# Antibody side chains at the J domain of human DNAJC21

The target was the J domain of human DnaJ homolog subfamily C member 21, an Hsp70 co-chaperone. Its site was a mostly helical surface of mixed hydrophobic and charged residues, faced by an antibody Fv.

Target sequence: CHYEALGVRRDASEEELKKAYRKLALKWHPDKNLDNAAEAAEQFKLIQAAYDVLSDPQERAWYDNHR

Starting Fv: VH: EVQLVQSGAEVKKPGSSVKVSCKASGGSFDNDAFSWVRQAPGQGLEWMGGIAPFFGDTNYAQKFQGRVTITADESTSTAYMELSSLRSEDTAVYYCARAGTILLWGFDSWGQGTLVTVSS VL: NFMLTQPHSVSESPGKTVTISCTRSSGNIGIVYVYWYQQRPGSAPTTVIYRDNKRPSGVPDRFSGSIDSSSNSASLTISGLKTEDEADYYCQSYDASTLVLVFGGGTKLTVL

Predicted starting complex, target first:
Amino acid sequence: CHYEALGVRRDASEEELKKAYRKLALKWHPDKNLDNAAEAAEQFKLIQAAYDVLSDPQERAWYDNHR
Amino acid sequence: EVQLVQSGAEVKKPGSSVKVSCKASGGSFDNDAFSWVRQAPGQGLEWMGGIAPFFGDTNYAQKFQGRVTITADESTSTAYMELSSLRSEDTAVYYCARAGTILLWGFDSWGQGTLVTVSS
Amino acid sequence: NFMLTQPHSVSESPGKTVTISCTRSSGNIGIVYVYWYQQRPGSAPTTVIYRDNKRPSGVPDRFSGSIDSSSNSASLTISGLKTEDEADYYCQSYDASTLVLVFGGGTKLTVL
Repeated sequence: CHYEALGVRRDASEEELKKAYRKLALKWHPDKNLDNAAEAAEQFKLIQAAYDVLSDPQERAWYDNHR
Repeated sequence: EVQLVQSGAEVKKPGSSVKVSCKASGGSFDNDAFSWVRQAPGQGLEWMGGIAPFFGDTNYAQKFQGRVTITADESTSTAYMELSSLRSEDTAVYYCARAGTILLWGFDSWGQGTLVTVSS
Repeated sequence: NFMLTQPHSVSESPGKTVTISCTRSSGNIGIVYVYWYQQRPGSAPTTVIYRDNKRPSGVPDRFSGSIDSSSNSASLTISGLKTEDEADYYCQSYDASTLVLVFGGGTKLTVL
């Protein structure tokens, strides 16, 4: 679930989504994950996929209607 | 849609520097990463380096380390690339390119290119 | 450091399907993204595939991207070839830990 990937509720605002995305990006930044680069890379792909869908109002509406 | 508009063509002498600008519109500049890619006549694409403004991170290809400086100005949504100690081999079209991601991954938008000619 | 290897050239007839390969020399291609760029003569590159298999707005659905983890490779597939598809094609990926970006050497597609 994209909401779970970002650690937010389903009613998260655009501002809350942006803040969650940036916080997770800081956590999984390569500089902070030197010993687990493969895991960090996978986590980044997951948070990016979630943010791509949830940050676009049309994509988010589609996702909410089809889960 | 994001648009990337670059500064105009430059003619430079060997030993000088060039600074190319790339103004972005239609995106979230501080959530994007930007790269500079050059192409010498008849050659392939060559990544020079990039910047992720949110992190303040810059990465450079080893070949250009020490000669290239990439910066970003969030207030004007503009990325810059400065290449110093120019040689004739630096004659190329220089492209800026945007990743629609917070890290330097790859590109979904390209600028129109800036021809830089280095000759005496 | 790694390399992305593409065939130098490929050709195929209009209406047919072509696949351009992009093989990564080291590291797992599956934990990163691959991008594909089209460059027509005299023009700036344009992105035809981003993040492995996604198409930007305006790119026809006859363009598709895929990843084969077993061969550590990516592929660009163009079906229903048109003469306008004649161009150079570059794959690109990155090092997961350093974010250094790497282009393939490019493939010249000829549509006969």

All structures and effects on binding described here came from a structure prediction model, not from experiments. Binder residues are marked HC (heavy chain) or LC (light chain), and unmarked residues belong to the target. Numbering is sequential along each chain. Each round modified the incumbent, the best design up to that point.

## The CDR1 loops and the F44 patch

Round 1 made the change LC I31N, replacing a CDR-L1 isoleucine that rested against A38 and E42. The score was essentially unchanged, and the starting design stayed. Asparagine only grazed A38, A41, E42 and K45, suggesting that close hydrophobic packing there was dispensable.

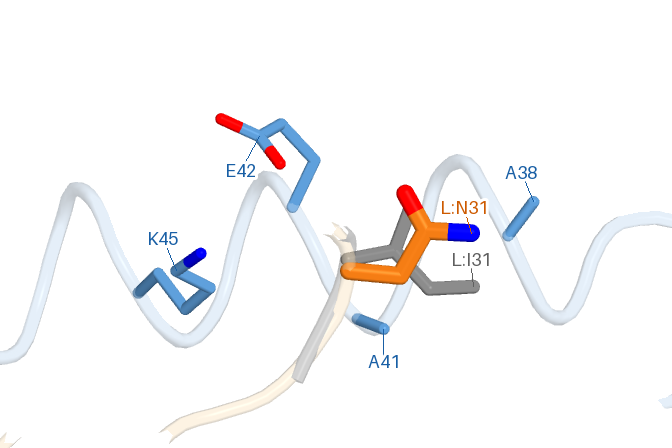
LC I31N beside A38, A41, E42 and K45, with the old side chain gray, the new one orange and target residues blue. Only one of the repeated predictions is pictured each time, with dashes for its possible hydrogen bonds; the text follows the consensus of the predictions, so the two can differ.

Round 2 paired HC N31D with HC L103I. The asparagine had hydrogen-bonded to R22, and the CDR-H3 leucine had lain against F44. The variant was probably inferior by the score and was set aside. HC I103 kept the F44 contact, while HC D31 formed salt bridges with K18 and R22. However, HC D30 lost its own bridge to R22, so the neighbouring acids may have competed.

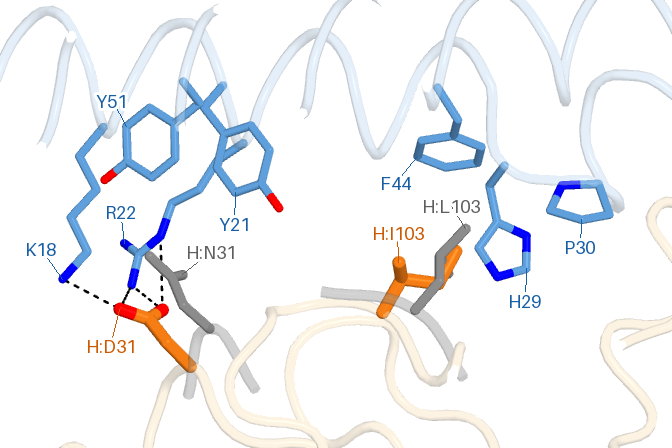
HC N31D and HC L103I, with target residues including K18, R22 and F44.

In round 3, HC L103W put tryptophan in place of that same leucine on F44. The result was expected to be a far weaker binder. No reliable binding geometry emerged, so contacts could not explain the drop; the large ring may have been hard to accommodate in this version of the loop.

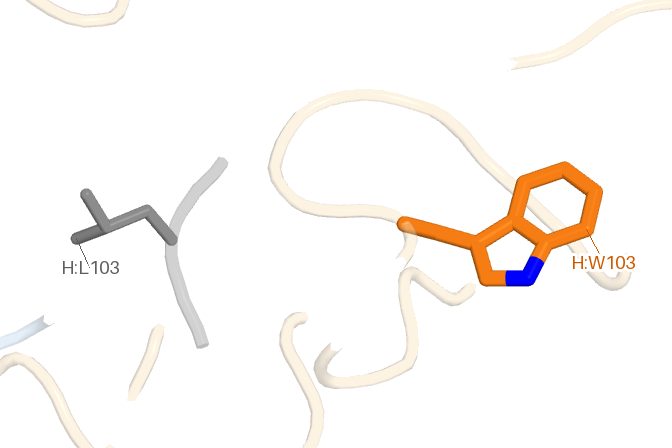
HC L103W, with the old binder overlaid on the new pose and no target residue near enough to draw.

## CDR-H2 and its neighbouring loops

Round 4 combined HC D57T, HC G100D, HC W105R and LC I31N. HC D57 had hydrogen-bonded to H29 while lying near the like-charged target D31. HC G100 had brushed Q48, HC W105 had covered F44 and Q48, and LC I31 had met A38 and E42. Together the changes were predicted to destabilize the complex. None of the new side chains made firm contact. Lost packing was a plausible cause, but no single change could be blamed.

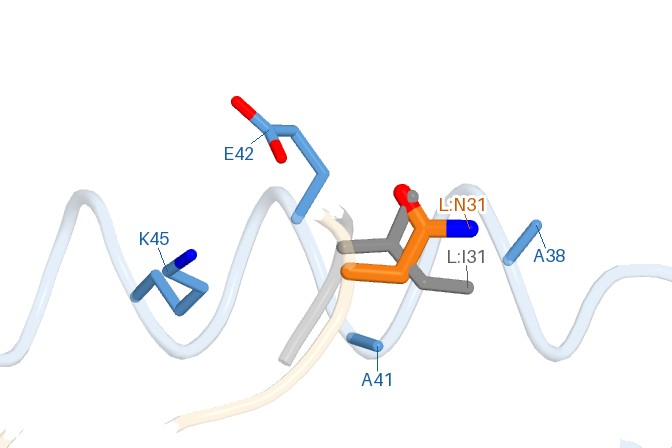
LC I31N near A38, A41, E42 and K45.

Round 5 introduced HC D57N, HC I102F, LC I31K and LC S97Y. HC I102 had nestled against Y21, A25 and F44, its backbone hydrogen-bonded to Y21. HC D57 had engaged H29, LC I31 had touched A38 and E42, and LC S97 had skimmed P30 and A37. By the score, this design was far inferior, and its placement was uncertain. Crowding by HC F102 was one untested possibility.

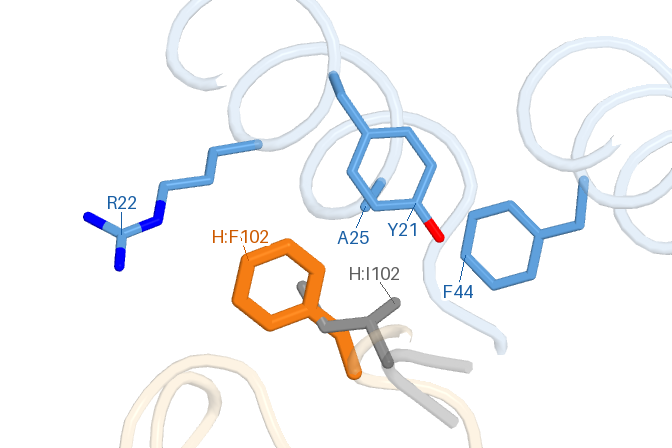
HC I102F among Y21, R22, A25 and F44.

Round 6 joined HC N31D and HC D57T, replacing hydrogen-bond partners of R22 and H29, respectively. A weaker binder was expected. HC D31 again bridged K18 and R22 as HC D30 lost R22, and HC T57 hardly reached H29 or target D31. Any relief of charge repulsion apparently failed to cover the losses, which included CDR-H3 packing against Q48.

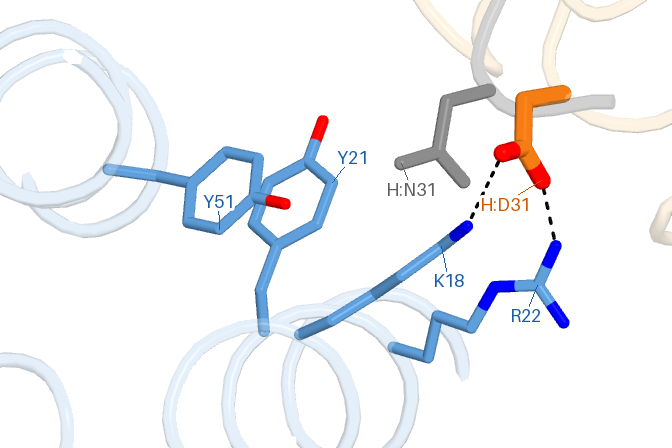
HC N31D with K18, Y21, R22 and Y51.

Round 7 tested HC D57Y alone, at the position that bonded to H29 beside target D31. The change was predicted to destabilize the complex. Without a dependable pose the cause remained unclear, but removing the negative charge was evidently not sufficient for a gain.

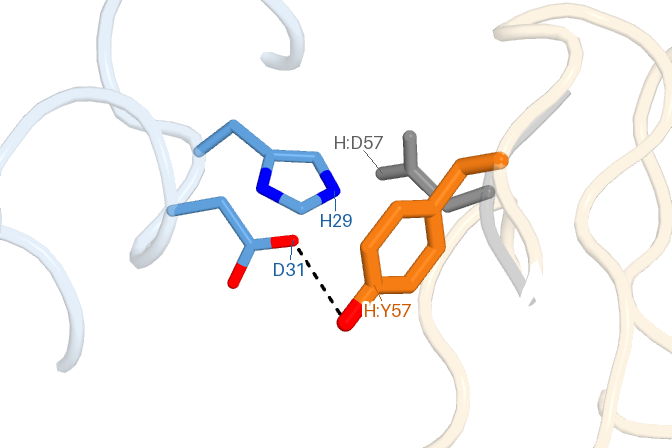
HC D57Y beside target H29 and D31.

## The CDR3 loops around P30 and F44

Round 8 brought together HC G100D, HC T101S, HC L103W and LC L99G. HC G100 had grazed Q48 and HC T101 had pressed against it, while HC L103 met F44 and LC L99 met P30. The variant was expected to bind far more weakly than the starting design, which was still the incumbent. Its contacts could not be assigned, although the result echoed that of HC L103W alone.

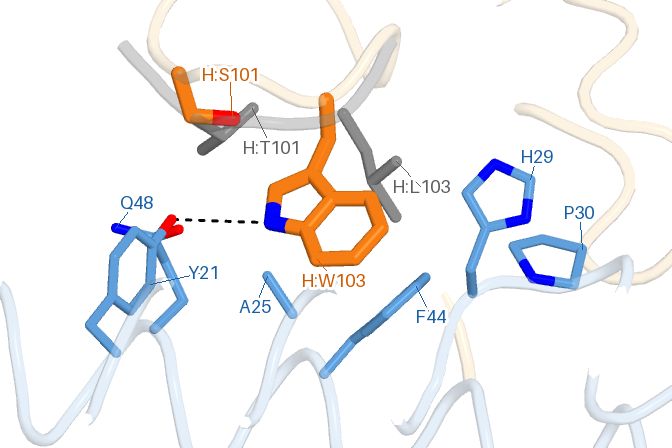
HC L103W and HC T101S, with target residues including Y21, P30, F44 and Q48.

Round 9 combined HC D57T, HC G100D, HC T101S and HC L103I, altering the partner of H29, the two residues beside Q48 and the leucine on F44. It proved slightly superior by the score, and all four changes entered the new incumbent. HC I103 reached P30 as well as F44, LC Y94 gained P30, and LC L99 gained L34. HC T57 and HC S101 made only glancing contacts, and HC D100 had no steady partner. Broader packing around P30 may have helped, though the credit belonged to the set.

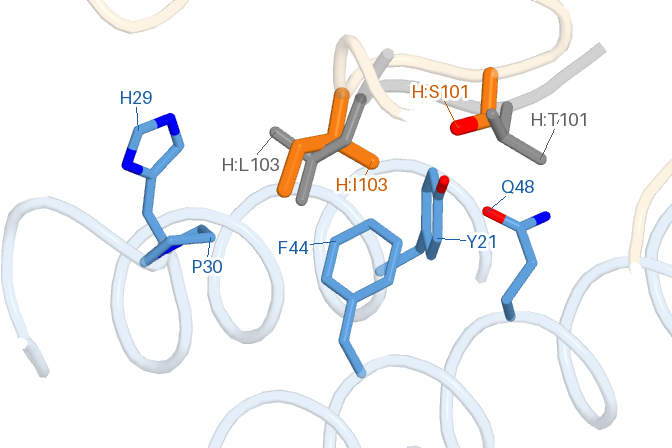
HC L103I and HC T101S near Y21, H29, P30, F44 and Q48.

In round 10, HC I103L restored leucine where isoleucine touched P30 and F44. Predicted stability hardly moved, and isoleucine was retained. Leucine reached both residues too, suggesting that the isomers were interchangeable here and that the P30 contact did not require isoleucine.

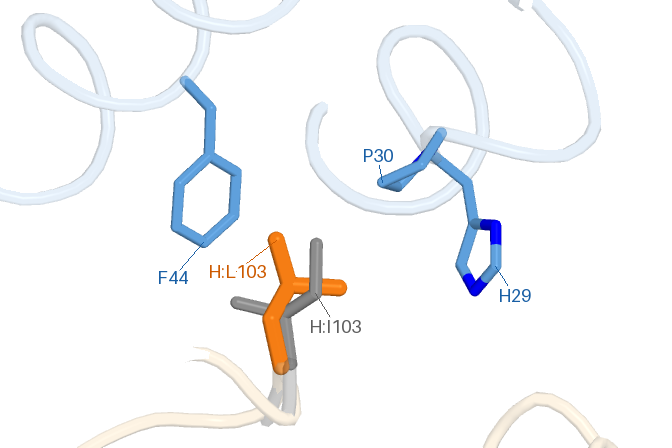
HC I103L with H29, P30 and F44.

Round 11 made the changes HC D32Y, HC I103W, HC L104P and LC L99G. HC D32 and HC L104 had lacked steady target contacts; HC I103 had met P30 and F44, and LC L99 had lain against target P30, D31 and L34. The variant scored about level with the incumbent, which stayed. HC W103 contacted H29, P30 and F44, while the other new residues had no lasting partners. Tryptophan could therefore fit in some settings, perhaps because the adjacent proline reshaped the loop.

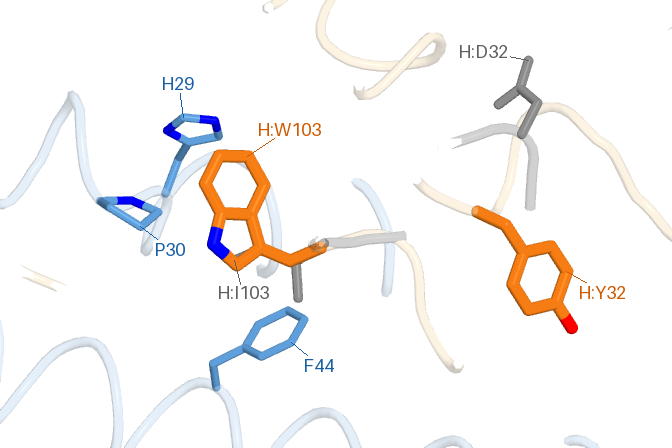
HC I103W and HC D32Y, shown with H29, P30 and F44.

Round 12 tried LC L99Y at the CDR-L3 leucine touching target P30, D31 and L34. It was predicted to destabilize the complex slightly. Tyrosine kept the latter two contacts but lost P30, as did LC Y94. The flat ring may have fitted that proline less well than leucine had.

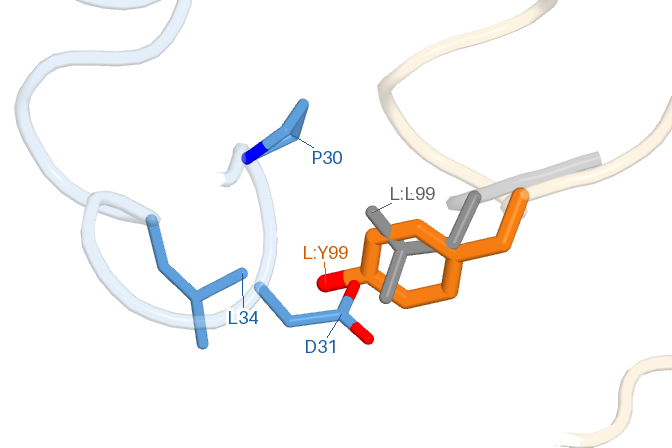
LC L99Y beside target P30, D31 and L34.

## Along the helix bearing F44, K45 and Q48

In round 13, HC W105I shrank a CDR-H3 side chain that had leaned on A41, F44 and K45. This variant was expected to be a far stronger binder and became the incumbent. The isoleucine itself merely brushed F44, but HC S101 gained hydrogen bonds to Y21 and Q48, and LC I31 reached A41. Removing bulk may have let the surrounding loops settle more favorably.

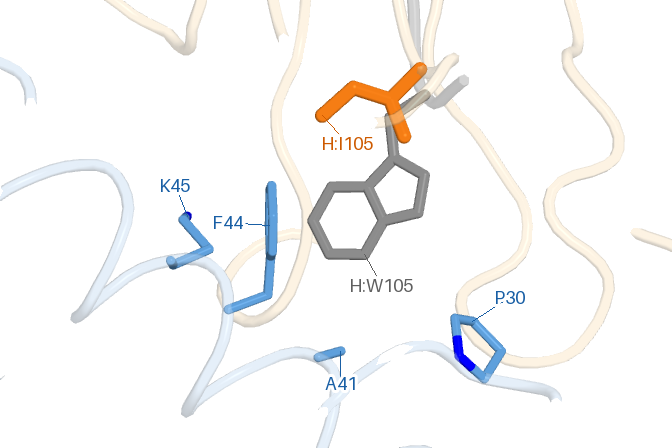
HC W105I among P30, A41, F44 and K45.

Round 14 coupled HC I105W with LC Y33L. HC I105 had only skimmed F44, whereas LC Y33 had lain against K45 and Q48 and hydrogen-bonded to the K45 backbone. The pair was predicted to stabilize the complex further and was carried forward. HC W105 covered F44, K45 and Q48, LC L33 touched K45, and HC S101 kept its hydrogen bonds. This incumbent differed from the round 9 design only by LC Y33L, which isolated that change's benefit. Possibly the two large aromatics had crowded each other near K45, so that shrinking either helped.

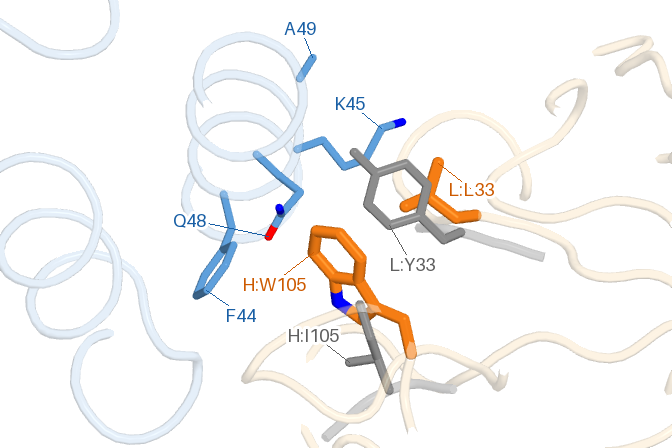
LC Y33L and HC I105W with F44, K45, Q48 and A49.

Round 15 applied HC W105M and LC A96Y. The tryptophan had spanned F44, K45 and Q48, while the alanine had scarcely reached P30 and A41. Expected binding was about the same, leaving the incumbent in place. Methionine kept only F44, but LC Y96 contacted P30, A40, A41 and F44 and hydrogen-bonded to the W28 backbone. These gains may have offset the reduced packing and the lost HC D30 salt bridges.

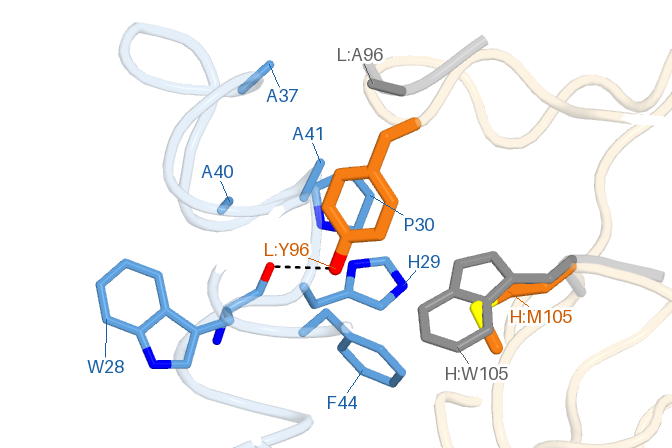
LC A96Y and HC W105M, with target residues including W28, P30, A41 and F44.

Round 16 made the changes LC I31S and LC L33Y, where isoleucine had met A38 and E42 and leucine had met K45. The design was inferior by the score. Serine hydrogen-bonded to E42 and tyrosine to the K45 backbone, yet HC W105 lost its K45 contact. This was consistent with aromatic crowding, although the serine could also have contributed.

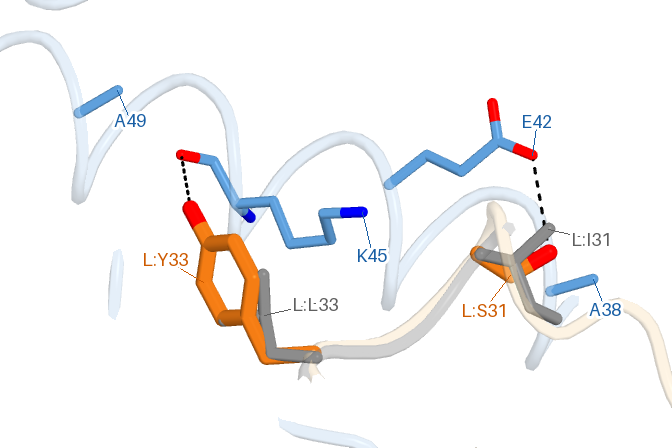
LC I31S and LC L33Y beside A38, E42, K45 and A49.

Round 17 combined HC S101R, HC I103F, LC R51N and LC S97F. HC S101 had bonded to Y21 and Q48, and HC I103 had rested on F44. LC R51 had touched Q48 and formed a salt bridge with target D52, while LC S97 had grazed P30 and A37. A far weaker binder was expected, and no trustworthy pose emerged. Added bulk and lost polar partners were plausible causes that could not be separated.

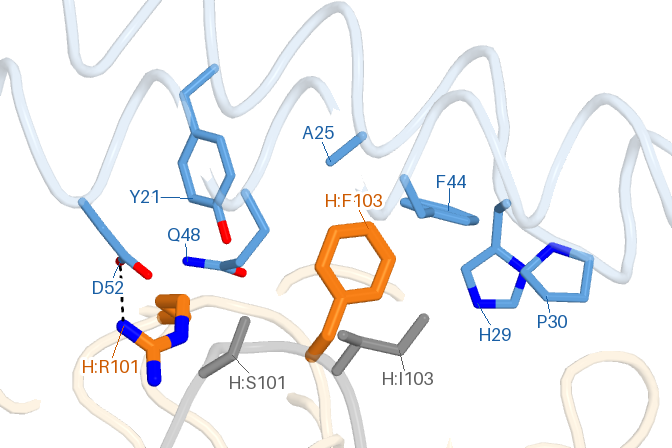
HC S101R and HC I103F, with target residues including Y21, F44, Q48 and D52.

## The interface as a whole

The best design came from round 14 and was far superior to the start by the score. It carried HC D57T, HC G100D, HC T101S, HC L103I and LC Y33L, and its interface was predicted with confidence.

Final Fv: VH: EVQLVQSGAEVKKPGSSVKVSCKASGGSFDNDAFSWVRQAPGQGLEWMGGIAPFFGTTNYAQKFQGRVTITADESTSTAYMELSSLRSEDTAVYYCARADSIILWGFDSWGQGTLVTVSS VL: NFMLTQPHSVSESPGKTVTISCTRSSGNIGIVLVYWYQQRPGSAPTTVIYRDNKRPSGVPDRFSGSIDSSSNSASLTISGLKTEDEADYYCQSYDASTLVLVFGGGTKLTVL

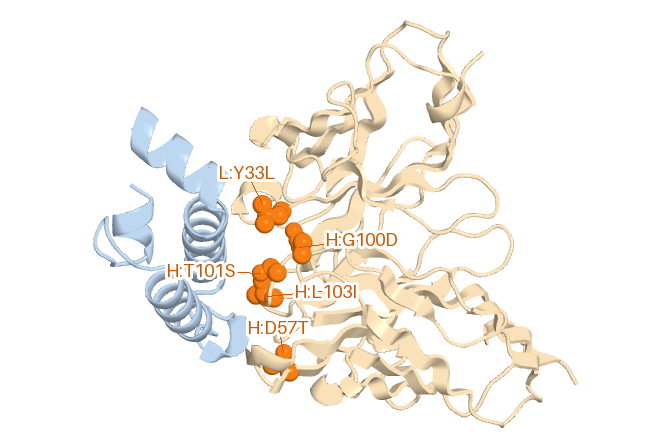
The final complex, with the target pale blue, the binder pale orange and side chains differing from the start as orange spheres.

The predictions favored a hydrophobic centre, with HC F54 and HC F55 around L26, HC I102 on Y21, and leucine or isoleucine at HC 103 on F44. Leucine at LC 99 suited P30. Polar contacts framed this packing: the small HC S101 bonded to Y21 and Q48, acidic HC D30 paired with K18 and R22, basic LC R51 paired with target D52, and the backbone at LC G30 and LC V32 held K45.

The clearest preference concerned size near K45. Tryptophan at HC 105 with leucine at LC 33 ranked above isoleucine with tyrosine, and both ranked far above tryptophan with tyrosine. The predictions also argued against tyrosine at HC 57 and, mildly, at LC 99, while tryptophan at HC 103 was tolerated in only one setting. An extra acid at HC 31 and bulky residues at HC 101 or HC 102 appeared only in poorer combinations, making them tentative choices to avoid.